Student: An arginine on a target loop stands out here, beside a patch of phenylalanines. The target is a bacterial peptidase A2 domain-containing protein: MSVVKKYNDTPTKFDPRAPVLEIFLSSPGVAASPPTPVEALIDSGADITVIPRKFVEQFQLKLVDQLPAVGYEGVQSEKLADVYSVKVFIRDVGDYIVRVISSNDDYALIGRDIINSWDLFLRGKTGIFEVS

The starting design is a 92-residue minibinder: SKTLEELREDLEFYREMREITAKAYKLFKRAFREEYEDKRENPGSVENFPEYEREAFKNFNQQEKNYPDVYEYFTDKIEELEEEIEEAERNQ

Structure prediction before any mutation:
């Protein structure tokens, strides 16, 4: 069974239009947090999923690892990026526990850690995408 | 634009999510009531708690804020969908 959605074309944020899903983030631990909504861009260029930094504090996510940080433009950094474990729920798609880094953006990136579990069809000519 | 059936499916989804959030909040409060209610009333003593208790108390206070906020988000979505459904029904 597949989920079929229109590309999001919000001016100033998703221009040109983009495959965006509402996802629900929560803590994977004993002190569960409520399923908290955020928009997430499907991004096959992201090695791993990225969440807005505000959720790290909001859910009190525990640091589980550190990775060498590489800039989004491919610029290498000597800084380490903190890695957290988070629960991701996507309506009609699935539930995932994934290791993520954080960003200053107000939206998440769904990376290949999740995308590789899907058959993903990007139909850019019609502005629709399918996840199964 | 979404069909009336799609709008009704969306409404059912957000109603279910709100109910899940409300039930989880009640369970959260019940699970921590005995251990942390007294500590909340006497916060000056928190610095002397073992580390695991300080972490639990901090998490309790944070989640007590998070649950109502998420509940309100779902309520807003439900109200938006109810209005859209009423409008769609008028235009049939």
């Amino acid at each position: 069974m597949s989920v079929v959605k229109k590309y999001n074309d919000t001016p100033t944020k998703f221009d040109p239009r983009a495959p965006v899903l509402e996802i629900f983030l929560s803590s994977p631990g004993v002190a569960a947090s409520p399923p908290t909504p955020v928009e997430a861009l499907i991004d096959s260029g992201a090695d791993i999923t990225v969440i807005p930094r505000k959720f790290v504090e909001q859910f009190q996510l525990k640091l589980v690892d550190q990775l060498p940080a590489v800039g989004y433009e491919g610029v290498q950094s000597e800084k380490l990026a903190d890695v957290y474990s988070v629960k991701v729920f996507i309506r009609d798609v699935g539930d995932y526990i994934v290791r993520v880094i954080s960003s200053n953006d107000d939206y998440a990136l769904i990376g290949r850690d999740i995308i590789n579990s899907w058959d993903l069809f990007l139909r850019g000519k019609t502005g629709i995408f399918e996840v199964s | 634009s979404k069909t009336l059936e799609e709008l009704r499916e969306d409404l059912e989804f957000y109603r279910e999510m709100r109910e899940i959030t409300a039930k989880a909040y009640k369970l959260f409060k019940r699970a921590f009531r005995e251990e942390y209610e007294d500590k909340r009333e006497n916060p000056g003593s928190v610095e002397n708690f073992p580390e695991y208790e300080r972490e639990a108390f901090k998490n309790f206070n944070q989640q007590e804020k998070n649950y109502p906020d998420v509940y309100e988000y779902f309520t807003d979505k439900i109200e938006e969908l109810e209005e859209e459904i009423e409008e769609a029904e008028r235009n049939q």

How do they meet?

Tutor: Every structure and outcome here is computed, not measured. The binder's first helix pairs D10 with that arginine, R91, and lays F13 and M17 against the target's F24 and F89. Its second helix follows the target's A32 to P37 stretch and reaches Q58 and Q60.

Student: What does Y25F/N66F/Y67F do to the binder?

Tutor: It is expected to hurt badly. Binder N66 and Y67 originally hydrogen-bond to the target backbone at Q58 and A32, while Y25 has no steady contact. Phenylalanine cannot make those bonds, but the variant has no reliable placement, so the cause is uncertain.

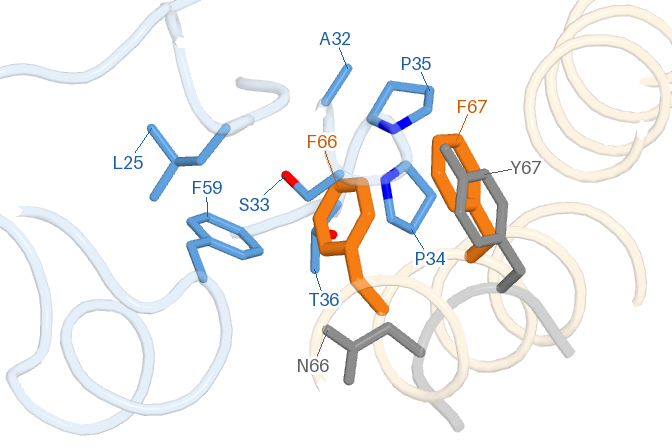
N66F and Y67F overlaid on the earlier pose near target A32, S33 and P34, with old side chains gray, new ones orange and target residues blue. These views use one predicted model apiece and draw its polar contacts as dashes; the discussion ignores those that don't recur across predictions.

Student: And R30K/Y67F?

Tutor: No real difference is expected, so the start remains the working design. Binder position 30 stays off the interface. F67 gives up the hydrogen bond but rests against target A32, S33 and P34, suggesting that the ring matters more than the hydroxyl.

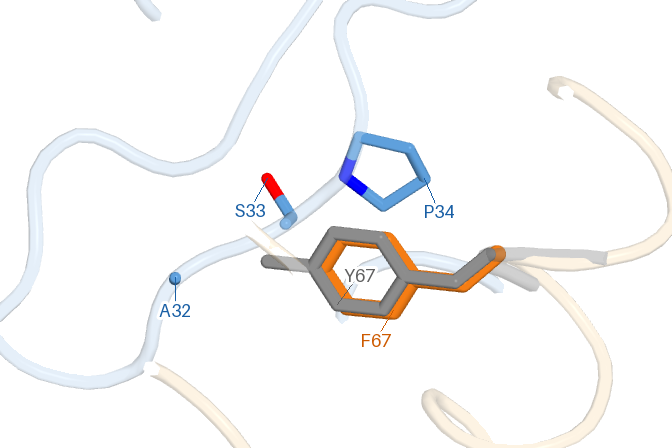
Y67F beside target A32, S33 and P34.

Student: What about F13M/Y73P/F74Y?

Tutor: This variant is expected to hurt severely, and its docking is unclear. It alters the binder rings touching target F24 and removes Y73's hydrogen bond to target E22. Proline may also disrupt the second helix.

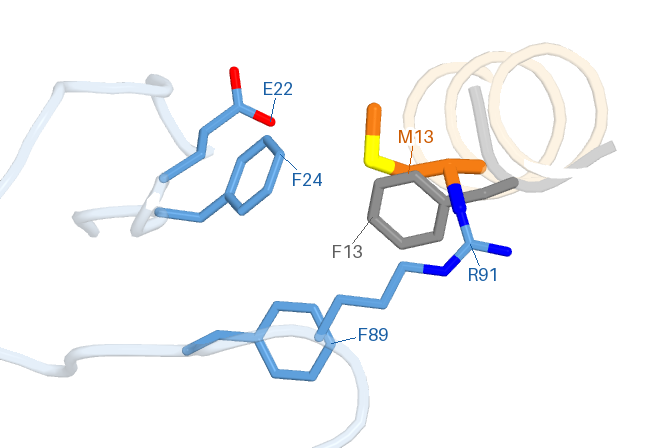
F13M near target F24, F89 and R91.

Student: How does Y14K/K58Y fare?

Tutor: It should hurt considerably, with no convincing binding arrangement predicted. Binder Y14 normally leans on target E22 and hydrogen-bonds to it, whereas K58 only grazes target Q60. Lysine could match the glutamate's charge, but perhaps cannot replace the ring's surface.

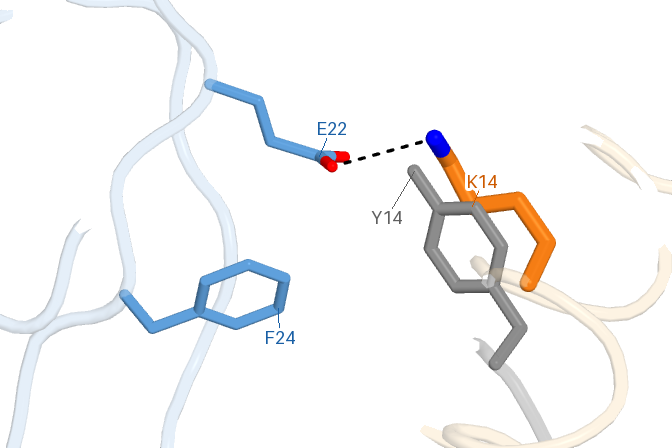
Y14K near target E22 and F24.

Student: Next is F13Y/Q63L/Y67L.

Tutor: Expect it to hurt a great deal. Binder F13 gains a hydroxyl near the target's greasy F24 and F89, while leucines replace Q63 and Y67 along target S33. Without a dependable model of the complex, none can be singled out.

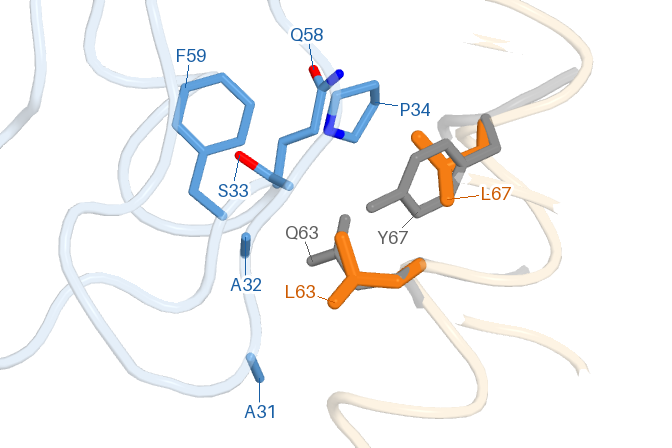
Q63L and Y67L overlaid on the earlier pose near target A32, S33 and P34.

Student: What happens with M17R/Y67S/V70F?

Tutor: It is expected to hurt heavily, leaving the binder's position unresolved. Arginine brings charge where M17 nestles among target F24, P35 and F89. Serine removes the ring beside target P34, and a larger residue at binder position 70 may crowd target T36.

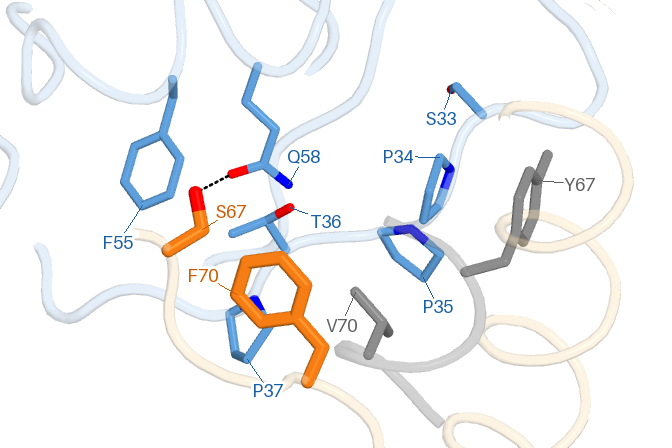
V70F and Y67S near target S33, P34 and T36.

Student: And Q62N/Q63F/V70I?

Tutor: These changes are expected to hurt sharply. The binder's original residues touch target Q58, S33, and P34 with T36, respectively. Extra bulk might fit poorly along that loop, though no trustworthy arrangement emerges to show it.

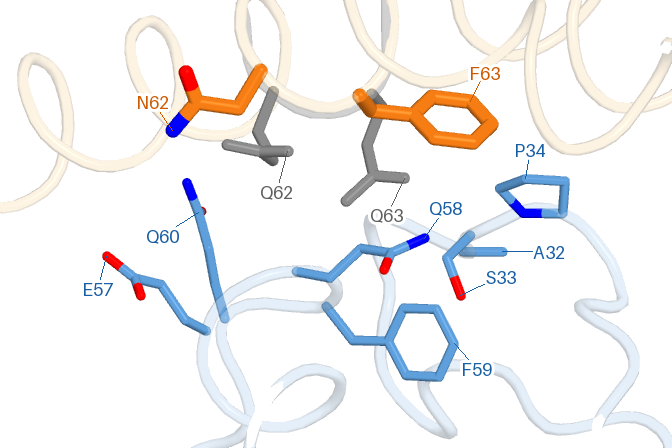
Q63F and Q62N overlaid on the earlier pose near target S33, Q58 and Q60.

Student: What of F13I/V70I/F74A?

Tutor: The prediction is that it hurts greatly, with no settled fit. Binder F13 and F74 both contact target F24, so shrinking them plausibly uncovers that patch. V70I, beside target P34, may contribute too.

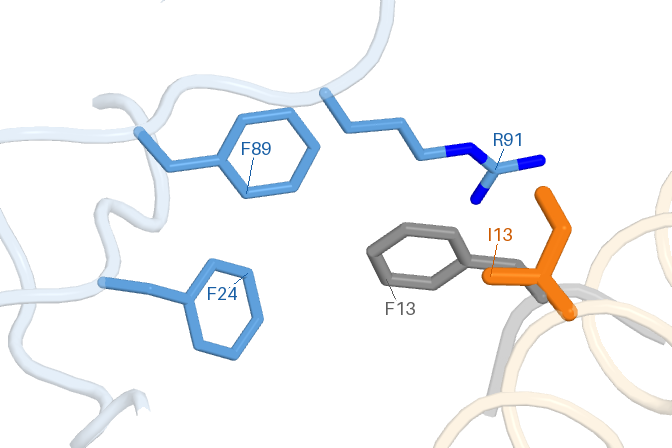
F13I overlaid on the earlier pose near target F24, F89 and R91.

Student: How about R40K/N59Y/Y67F?

Tutor: This is expected to help, and it becomes the working design. Binder N59 meets only target Q60. Y59 keeps that contact, adds target A31 and F59, and hydrogen-bonds to the backbone of target A32, although binder N66 loses its bond to target Q58. With K40 off the interface and Y67F apparently neutral earlier, the tyrosine's longer reach is the likeliest explanation, though it is not tested alone.

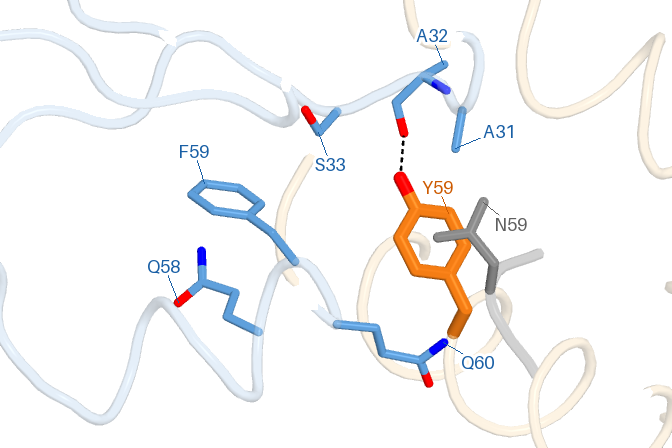
N59Y among target A31, A32, F59 and Q60.

Student: From there, what does E9D/E55F do?

Tutor: It is expected neither to help nor to hurt, and is not kept. Binder D9 gains a backbone hydrogen bond with target R91, which E9 only brushes. F55 lies against target Q60 in place of E55's backbone bond. These may be even trades.

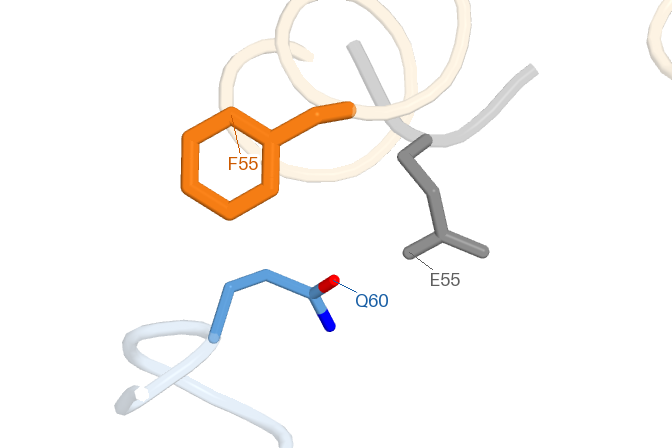
E55F beside target Q60.

Student: And D10Y/T21N/F28L?

Tutor: It is expected to hurt badly, and no credible docking remains. Tyrosine cannot make D10's salt bridge with target R91. The variant also shrinks binder F28, which touches target A32, and alters T21 at the fringe of target P34 and P35.

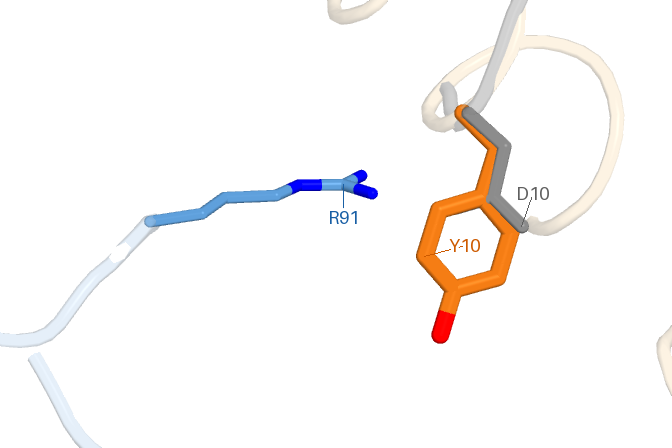
D10Y overlaid on the earlier pose near target R91.

Student: What about F28L/K58E/F67G?

Tutor: Together they are predicted to hurt severely, leaving the placement uncertain. Both binder rings against target A32 disappear, and glycine may loosen the helix. Binder K58 scarcely reaches target Q60, so its part is unclear.

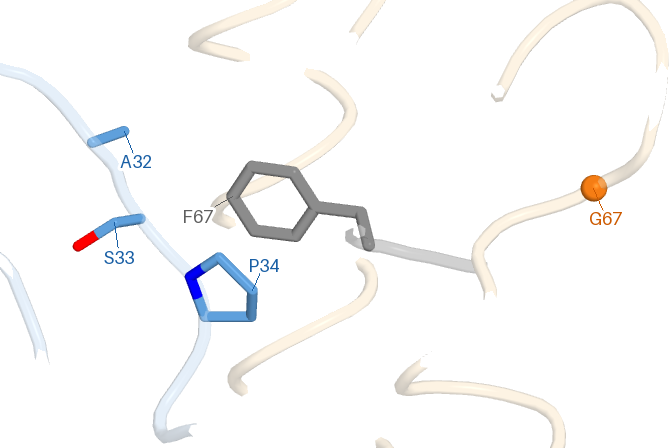
F67G overlaid on the earlier pose near target A32, S33 and P34.

Student: How does D10N/Y14K/F67R turn out?

Tutor: It is expected to hurt substantially. Binder N10 keeps a hydrogen bond to target R91 without the charge pairing, and K14 forms a salt bridge with target E22. R67 loses hold of the loop, the binder shifts, and its F13 and M17 leave target F89. The new salt bridge apparently cannot offset those losses.

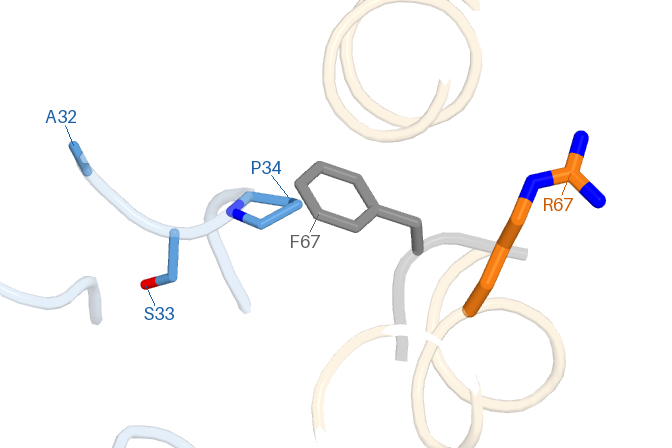
F67R near target A32, S33 and P34.

Student: And D10S/Y59S?

Tutor: This is expected to hurt, though less drastically. Binder S10 has a hydrogen bond to target R91 instead of the salt bridge. S59 still touches target Q60 but loses target A31, A32 and F59. Either loss could be responsible.

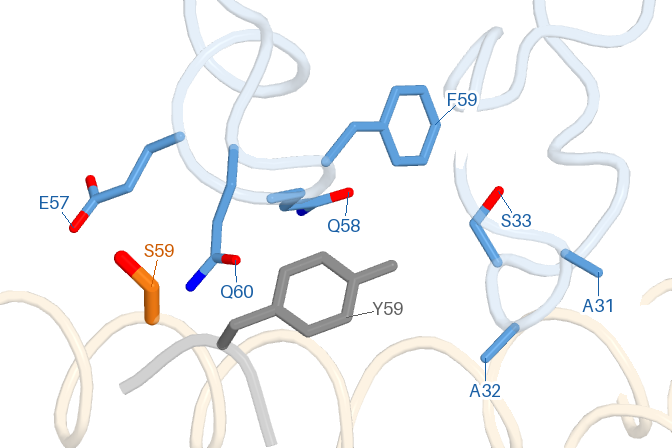
Y59S near target A32, F59 and Q60.

Student: What does I20V/N66S/F74M give?

Tutor: It is expected to hurt a lot, with no reliable pose. Binder I20 skims target P35, N66 lies against P34 and Q58, and F74 covers F24 and P35. Smaller or more flexible replacements may leave gaps.

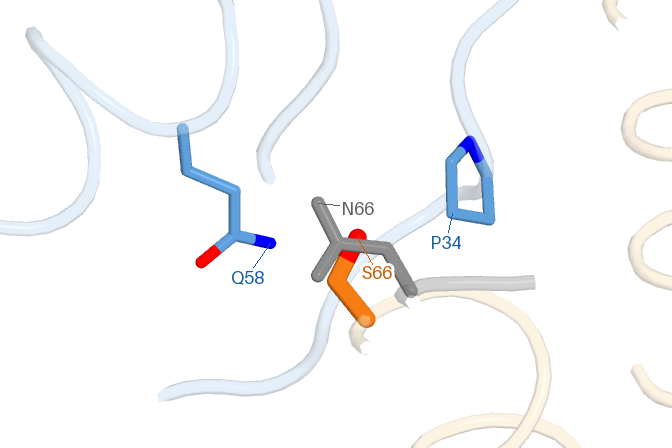
N66S overlaid on the earlier pose near target P34 and Q58.

Student: What about A31Q/E53R on the binder?

Tutor: It is expected to help, and both changes join the working design. Binder A31 has no steady contact, but Q31 hydrogen-bonds to the backbone of target V30 and A32. Binder L27 takes over from F28 against target A32, while Y59 leaves target A31. Position 53 stays clear of the target, so the glutamine's bonds are the more plausible cause, though a charge effect is possible.

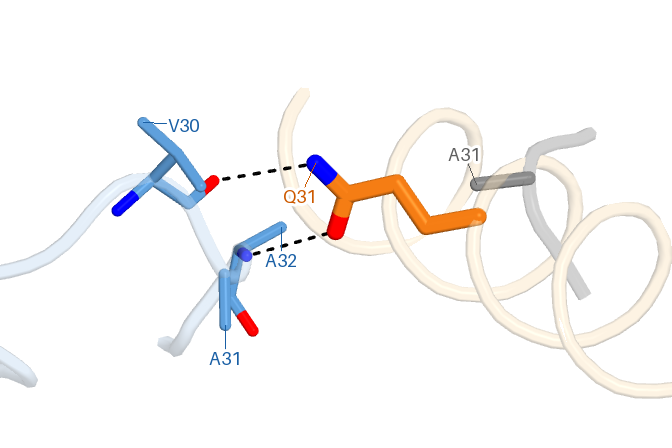
A31Q beside target V30, A31 and A32.

Student: And Q31S/N66M/F67M?

Tutor: That variant is expected to hurt greatly. Binder S31 loses the backbone bonds, probably because it is too short. M66 still touches target Q58, but M67 keeps P34 without S33, and binder V70 slips off P34. The grip on the loop seems to weaken along its length.

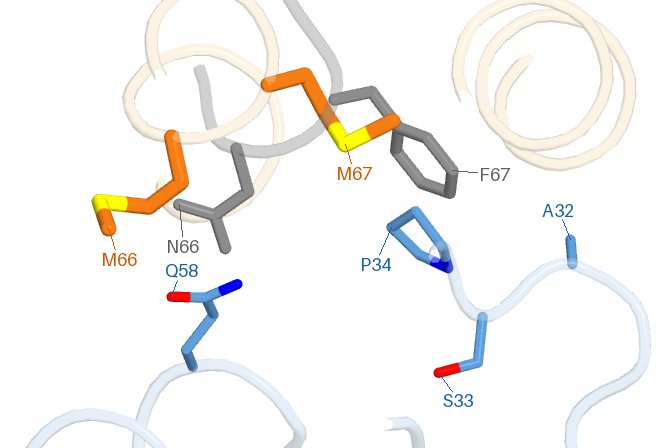
F67M and N66M near target S33, P34 and Q58.

Student: Which design is best overall?

Tutor: The one carrying A31Q/R40K/E53R/N59Y/Y67F. It is predicted to bind far better than the start, with a confidently modelled interface: SKTLEELREDLEFYREMREITAKAYKLFKRQFREEYEDKKENPGSVENFPEYRREAFKYFNQQEKNFPDVYEYFTDKIEELEEEIEEAERNQ

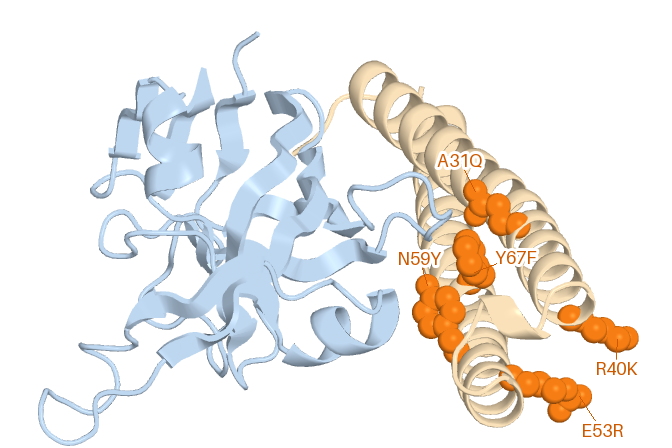
The final complex, with the target pale blue, the binder pale orange and side chains that differ from the start as orange spheres.

Student: So what does this target want from a binder?

Tutor: The predictions favor nonpolar side chains, the binder's F13, M17 and F74, over the target's patch around F24. At its edges they favor an acid at binder position 10 for target R91, and tyrosines at 14 and 73 for target E22.

Along the target's V30 to P37 stretch, they favor a long hydrogen-bonding residue such as glutamine at binder position 31, an aromatic ring at 67 and a compact valine at 70. Near target Q58 and Q60, they favor the binder's Q63, N66 and Y59.

They argue against shrinking the interface rings, putting charge on the nonpolar contacts, or placing proline or glycine in the second helix. Because the changes come in groups, each single-position preference remains an inference.